Designing a nanobody against a fungal oxidoreductase

The target, an oxidoreductase from leotiomyceta or possibly one domain of it: MSLPYQKVLLVGATSGIGAALADKLVENGTFVIAAGRRKENLDQFVAKHGNTKAAAAVVDILRLESIPEFAASIIKEHPDLDCVFLNAGV

The starting nanobody, numbered sequentially along its chain: EVQLVESGGGLVQTGGSLRLSCTASGSISSMNFMGWYRQVPGTQYELVAGIFANGIKIYEDSVKGRFTISRDNAKNTLYLQMNSLKPEDTGMYYCAGHFRGDRGASWGQGTQVTVSS

Predicted starting complex, target first:
């Protein structure tokens, strides 16, 4: 039984409920591209789960005008992306 | 913007039950994922149970068989039935709704669950 999404971009994944969601999605078989400001925390996420199950992408979520450009670049690199969650600020 | 309000927390003895409710100020049918998260202050959040719009549920291993998540779109309410409670289940429980795309997550103020031995 598989989850409804196979590859997810999760913005705001380095702390709070976003981090908890990212971990649980990977544990249940979803490939998660974790995005946020703090590269160190993103690298720890990828190291925990492995690069066949997770990826990291740095983005400054305080610069809202950069989010569409960022998402487009992720889709170009990951054309099989089927969901984006925004969990900034938690 | 959808506001979420949690209720149903309280003090209960080990082995007891509680039912948490999360009532939304608007439609929850547009939320692609809703979840119950818990935290003991000073610790990381844990996703206890989640439910996708298609009805698929996921659970933290430590609560499987004891907790049941459900949602009622007509009442705009998410539930968590918590049975066989243990002291380790103590924490602040938050309801969160996650949208697909460019909308940020919504999340409530939390409801305290305290399980005494």
């Amino acid at each position: 039984m598989s989850l409804p999404y196979q590859k997810v971009l999760l913005v705001g994944a380095t702390s709070g409920i976003g981090a908890a969601l990212a971990d649980k999605l990977v544990e249940n078989g979803t490939f998660v591209i974790a995005a946020g400001r703090r590269k160190e925390n993103l690298d720890q996420f990828v190291a925990k789960h492995g690069n066949t199950k997770a990826a990291a992408a740095v983005v400054d979520i305080l610069r809202l005008e950069s989010i569409p450009e960022f998402a487009a670049s992720i889709i170009k690199e990951h054309p099989d992306l089927d969901c984006v969650f925004l969990n900034a600020g938690v | 913007e959808v506001q979420l309000v949690e209720s149903g927390g309280g003090l209960v003895q080990t082995g007891g039950s509680l039912r948490l409710s999360c009532t939304a100020s608007g439609s929850i049918s547009s939320m692609n994922f809703m979840g119950w998260y818990r935290q003991v202050p000073g610790t990381q959040y844990e996703l206890v149970a989640g439910i996708f719009a298609n009805g698929i549920k996921i659970y933290e291993d430590s609560v499987k068989g004891r907790f049941t998540i459900s949602r009622d779109n007509a009442k705009n309410t998410l539930y968590l039935q918590m049975n066989s409670l243990k002291p380790e289940d103590t924490g602040m429980y938050y309801c969160a709704g996650h949208f697909r795309g460019d909308r940020g997550a919504s999340w409530g103020q939390g409801t305290q669950v305290t399980v005494s031995s």

All structures and binding outcomes here are predictions from modelled interfaces, not measurements.

Q: Does the Y59R mutant show enhanced predicted affinity over the baseline, the best design so far?

A: No, comparable. Tyr59 in CDR2 only grazes target Lys24, and arginine finds no steady partner, so little seems at stake here. The starting design remains the baseline.

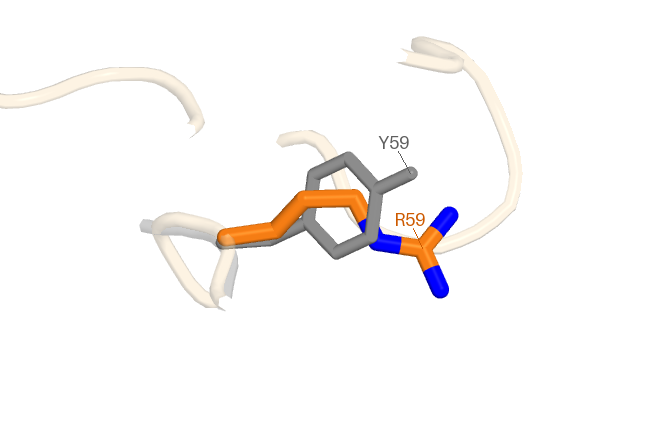
Y59R has no target residue near enough to draw; close-ups show old side chains in gray, new ones in orange and target residues in blue. Only one of the repeated predictions is pictured each time, with dashes for its possible hydrogen bonds; only those that persist from model to model count as bonds in the text.

Q: Is the H98A mutant likely to gain or lose affinity?

A: Likely to lose a great deal. His98 in CDR3 rests against target Leu21 and Phe85 and hydrogen-bonds to Asn87. With alanine, no reliable binding pose emerges, perhaps because removing the ring leaves a hollow in the interface.

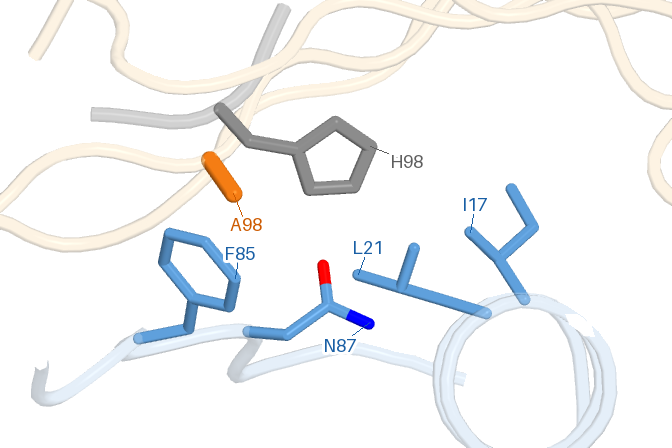
H98A with target Ile17, Leu21, Phe85 and Asn87.

Q: If we make N54E and I56V, do we lose predicted affinity?

A: No, we gain it, and both CDR2 edits join the baseline. Glu54 lies against target Pro4, as asparagine did, while position 56 trades Leu3 for Met1 and Pro4. The pair may fit the target's N-terminal loop better, though neither edit can be credited alone. The gain comes even though binder His98 loses its hydrogen bond to target Asn87.

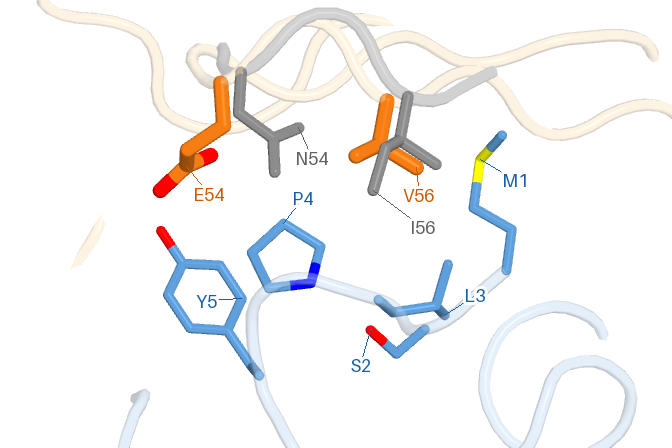
N54E and I56V with target residues Met1 through Tyr5.

Q: Does I58T enhance predicted affinity over this baseline?

A: No, it is greatly diminished, and Ile58 stays. This CDR2 isoleucine leans on target Asn28 in a helix, whereas threonine only brushes Leu3, Lys24 and Asn28. The smaller, more polar side chain probably fills the space poorly.

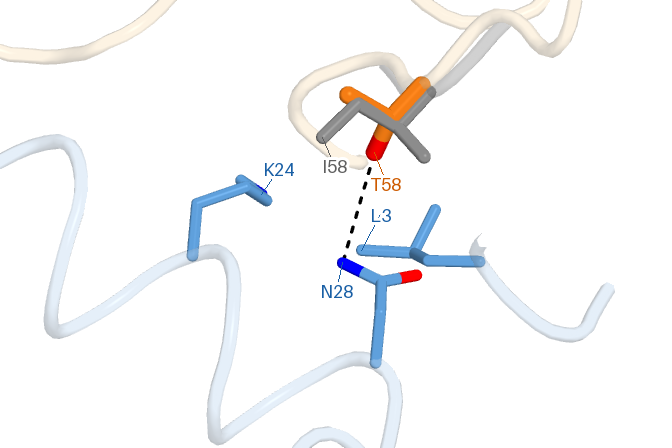
I58T with target Leu3, Lys24 and Asn28.

Q: Are V56D and D102S together likely to gain or lose affinity?

A: Likely to lose heavily, with no dependable pose. Val56 had covered target Met1 and Pro4, while Asp102 in CDR3 only skimmed Leu86. A charge against that nonpolar N-terminal patch is a plausible cause, but the two edits are not separated.

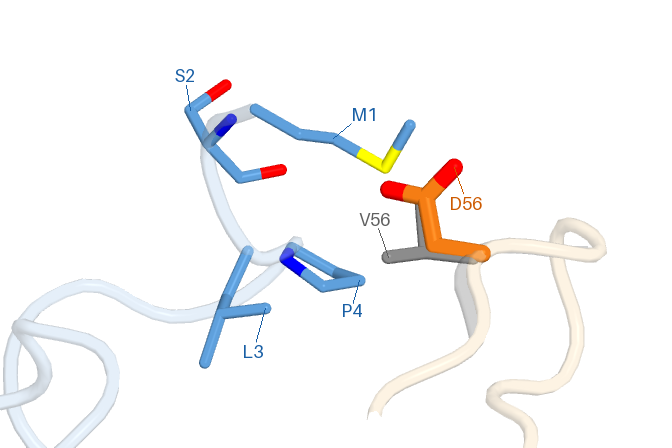
V56D laid onto the baseline's pose, with target Met1, Ser2, Leu3 and Pro4.

Q: If we make E54F, does predicted affinity fall?

A: Yes, steeply. Phenylalanine keeps glutamate's contact with target Pro4, and binder Phe33 even regains an earlier contact with target Phe85. The contacts do not explain this loss.

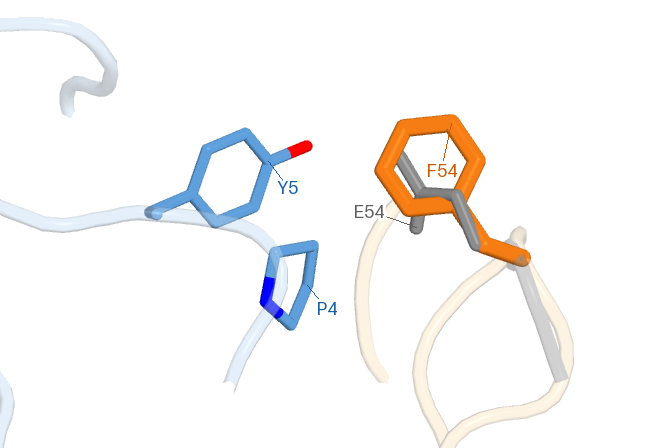
E54F with target Pro4 and Tyr5.

Q: Does the mutant with F52Y and A96K show enhanced predicted affinity?

A: No, it is sharply diminished, and the model cannot place the binder with confidence. Phe52 in CDR2 had nestled against target Leu3, Pro4 and Tyr5, and Ala96 in CDR3 had lightly touched Ile17. Either an added hydroxyl or a long, charged lysine could upset these largely nonpolar surroundings.

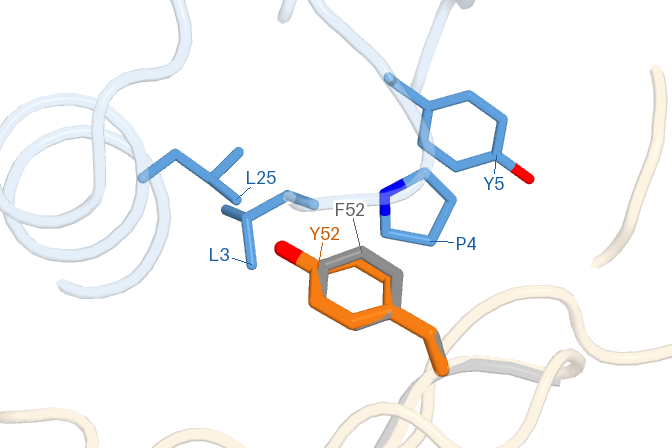
F52Y laid onto the baseline's pose, with target Leu3, Pro4, Tyr5 and Leu25.

Q: Is I58F likely to gain or lose affinity?

A: Likely to lose it. Phenylalanine keeps isoleucine's contact with target Asn28 and adds Lys24, but binder Leu47 comes away from target Leu21. The larger ring may nudge neighbouring framework residues out of place.

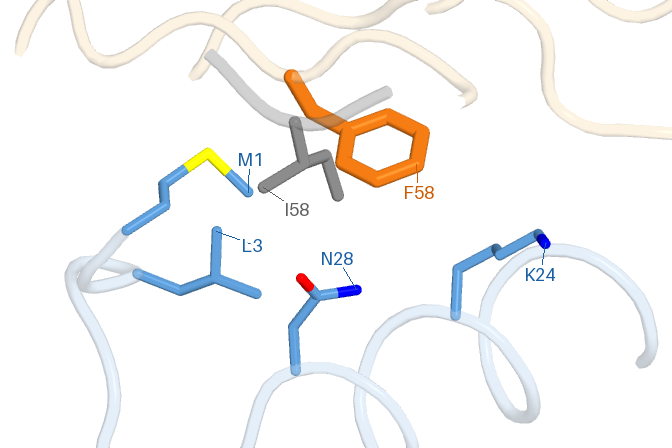
I58F with target Met1, Leu3, Lys24 and Asn28.

Q: If we make I58R, do we lose predicted affinity?

A: Yes, by a wide margin, and no credible pose remains. Arginine replaces the compact contact on target Asn28 with a long, positive side chain near Lys24. Since threonine and phenylalanine also fare worse, the site seems to prefer a medium-sized hydrophobic residue.

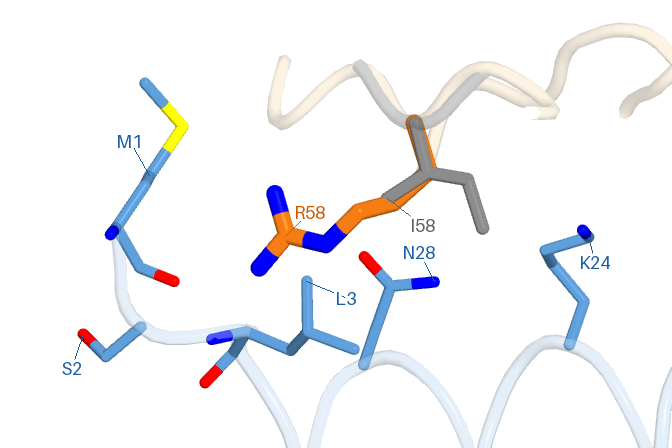
I58R laid onto the baseline's pose, with target Met1, Ser2, Leu3, Lys24 and Asn28.

Q: Does N32A enhance predicted affinity over the baseline?

A: Yes, and Ala32 is carried forward. Asn32 in CDR1 donated or accepted a hydrogen bond with target Tyr5, whereas alanine sits against Phe85. A small nonpolar group may suit this aromatic corner better, since a hydrogen bond does not always repay the cost of stripping water from an amide.

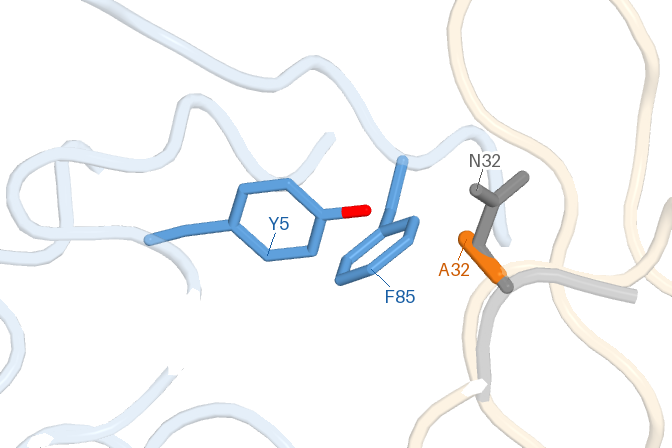
N32A with target Tyr5 and Phe85.

Q: Are H98Y and G104K together likely to gain or lose affinity?

A: Likely to lose it. Tyr98 retains histidine's contacts with target Leu21 and Phe85 and hydrogen-bonds to Asn87. Lys104 in CDR3 lies on Leu86, which glycine scarcely reached. These added contacts do not account for the decline, and either edit could be responsible.

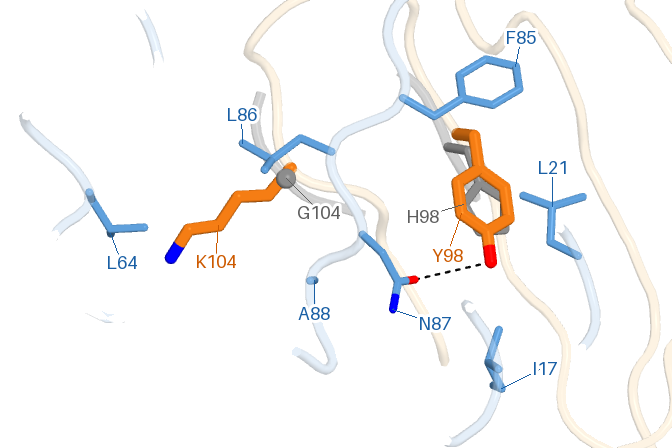
H98Y and G104K with target residues including Leu21, Phe85, Leu86 and Asn87.

Q: If we make F33D, does predicted affinity drop?

A: Yes, severely, and the binder has no trustworthy pose. Phe33 in CDR1 had covered target Leu21. Aspartate removes the ring and probably puts an unpaired charge against a hydrophobic surface.

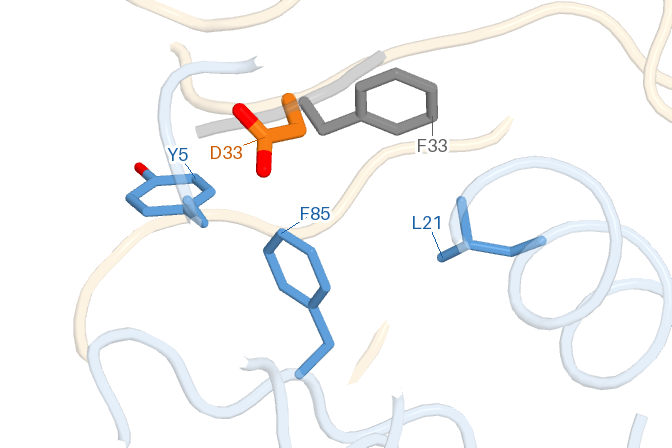
F33D laid onto the baseline's pose, with target Tyr5, Leu21 and Phe85.

Q: Does the R103Y mutant show enhanced predicted affinity?

A: No, diminished. Arg103 in CDR3 only grazes target Leu86, while tyrosine settles against Leu86 and Ala88. However, binder Ala105 loses its backbone hydrogen bond to target Leu86, which may outweigh the new packing.

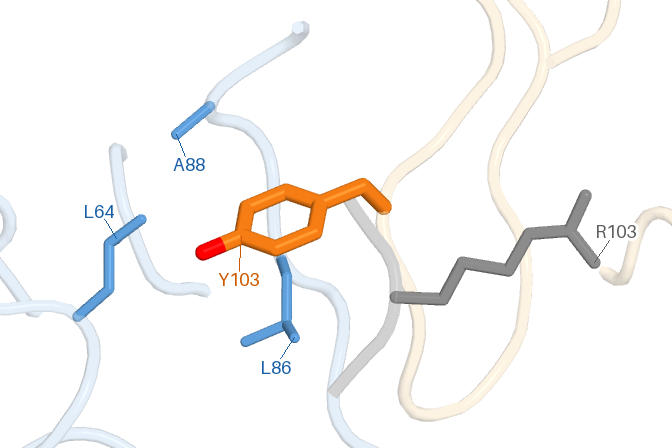
R103Y with target Leu64, Leu86 and Ala88.

Q: Is D102W likely to gain or lose affinity?

A: Likely to gain it, and Trp102 enters the baseline. Aspartate hardly met target Leu86, but tryptophan reaches Leu9, Val11 and Val84 on the strands and Ile67 and Phe70 on a helix. Its large ring system probably buries a hydrophobic patch that the short, charged side chain left unused.

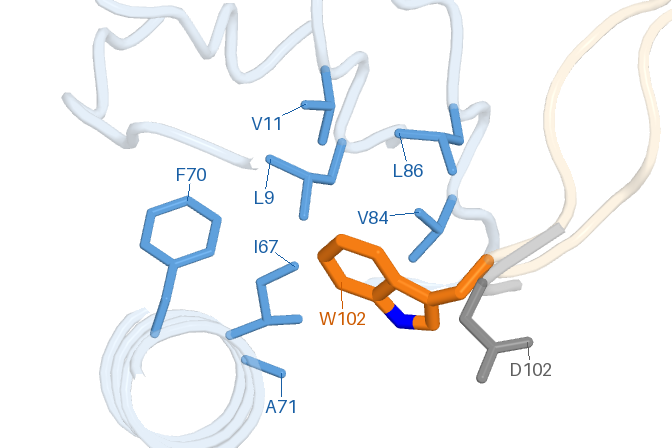
D102W with target Leu9, Val11, Ile67, Phe70, Ala71, Val84 and Leu86.

Q: If we make A32M and H98F, do we lose predicted affinity?

A: Yes, a great deal. Position 32 trades target Tyr5 for Cys83 while keeping Phe85, and Phe98 adds Ile17, Leu86 and Asn87 to histidine's contacts. Meanwhile, binder Gly101 loses its backbone hydrogen bond to target Val84, and binder Ile58 leaves target Asn28. The combined bulk may push the binder out of alignment.

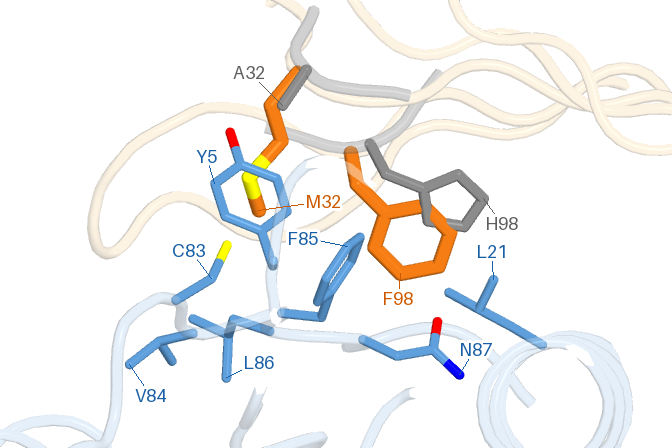
A32M and H98F with target Tyr5, Leu21 and Cys83 through Asn87.

Q: Does F99W enhance predicted affinity over the baseline?

A: No, it is comparable, so Phe99 stays. Both rings at this CDR3 position make only glancing contact with target Val84 and Phe85, so the extra size probably has little to act on.

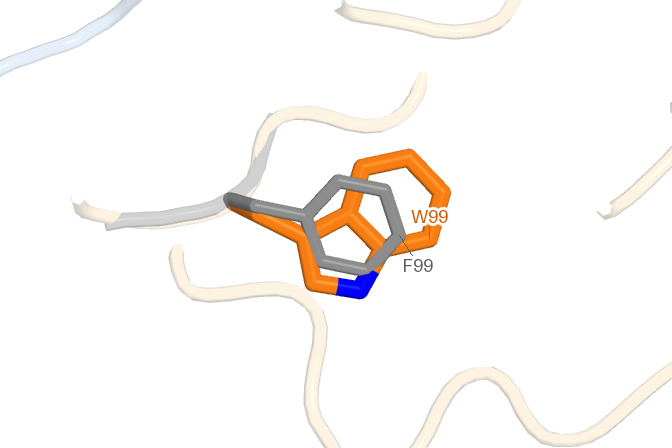
F99W, with no target residue near enough to draw.

Q: Is G104I likely to gain or lose affinity?

A: Likely neither; affinity probably holds, and Gly104 stays. Isoleucine rests on target Leu86 more fully than glycine, but binder Phe33 loses contact with target Phe85. The two changes may offset each other.

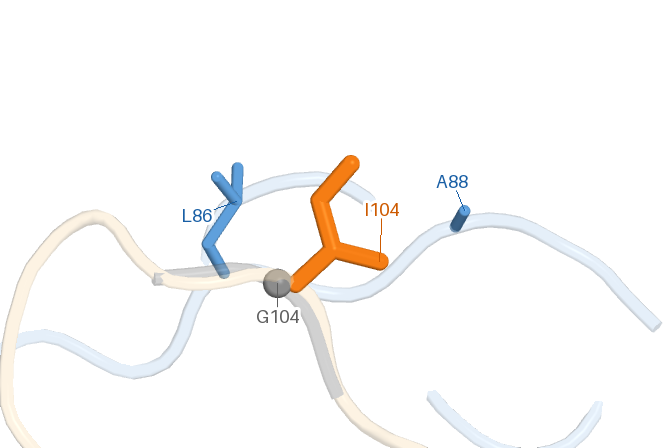
G104I with target Leu86 and Ala88.

Q: If we make G101P, do we lose predicted affinity?

A: Yes, it falls sharply. Gly101 in CDR3 forms a backbone hydrogen bond with target Val84, which proline only brushes. Proline lacks a backbone NH and restricts the loop's shape, and either could explain the broken bond. Binder Trp102 also slips off target Phe70.

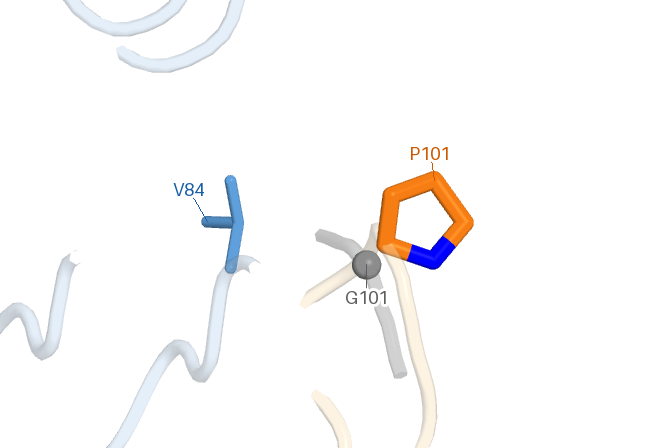
G101P with target Val84.

Q: Does the mutant with F99L and G101L show enhanced predicted affinity?

A: No, diminished. Leu99 touches target Val84 and Phe85 as lightly as phenylalanine did, and Leu101 preserves the backbone bond to Val84. The contacts leave the loss unexplained, though glycine's flexibility may matter.

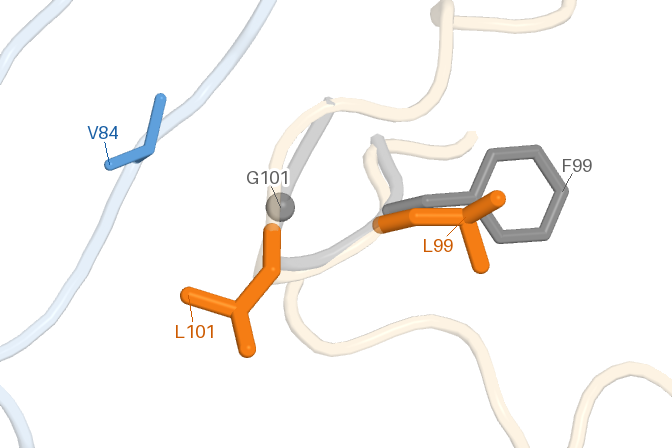
F99L and G101L with target Val84.

The best design overall carries N32A, N54E, I56V and D102W. Its modelled interface is confident, and it is predicted to bind far better than the start.

Its sequence: EVQLVESGGGLVQTGGSLRLSCTASGSISSMAFMGWYRQVPGTQYELVAGIFAEGVKIYEDSVKGRFTISRDNAKNTLYLQMNSLKPEDTGMYYCAGHFRGWRGASWGQGTQVTVSS

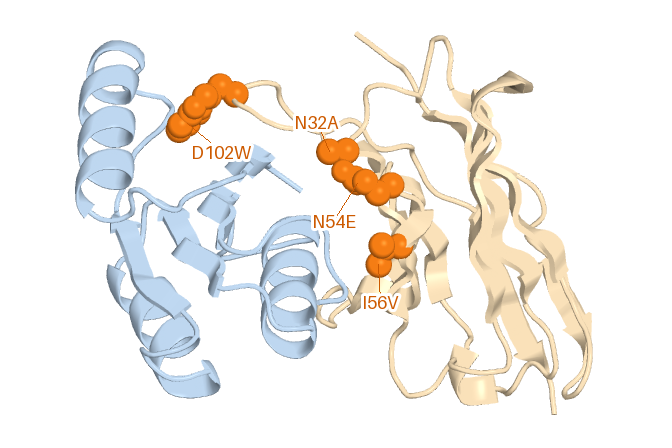
The final complex, with the target pale blue, the binder pale orange and side chains that differ from the start as orange spheres.

The predictions favor a binder that covers this target's hydrophobic surfaces while pairing with its strand edge. In CDR3, that means backbone hydrogen bonds from Gly101 and Ala105 to target Val84 and Leu86, and a large aromatic at 102 for the patch around target Leu9, Val11, Ile67 and Phe70. Target Leu21 and Phe85 are best served by the rings of binder Phe33 and His98, with a small nonpolar residue at 32.

In CDR2, the predictions favor Phe52, Glu54 and Val56 along the target's N-terminal loop, and a medium-sized hydrophobic residue at 58 against target Asn28. Framework residues Tyr37, Tyr45, Leu47 and Trp107 cover the target helix around Ile17 to Lys24, and binder Glu60 forms a salt bridge with target Lys24, though none of these five is varied.

Binder positions 59, 99 and 104 each tolerate a substitution without predicted gain. The changes to avoid are charge at 33 or 58, alanine at 98, phenylalanine at 54, proline at 101, and added bulk that makes new contacts at the expense of the backbone pairing.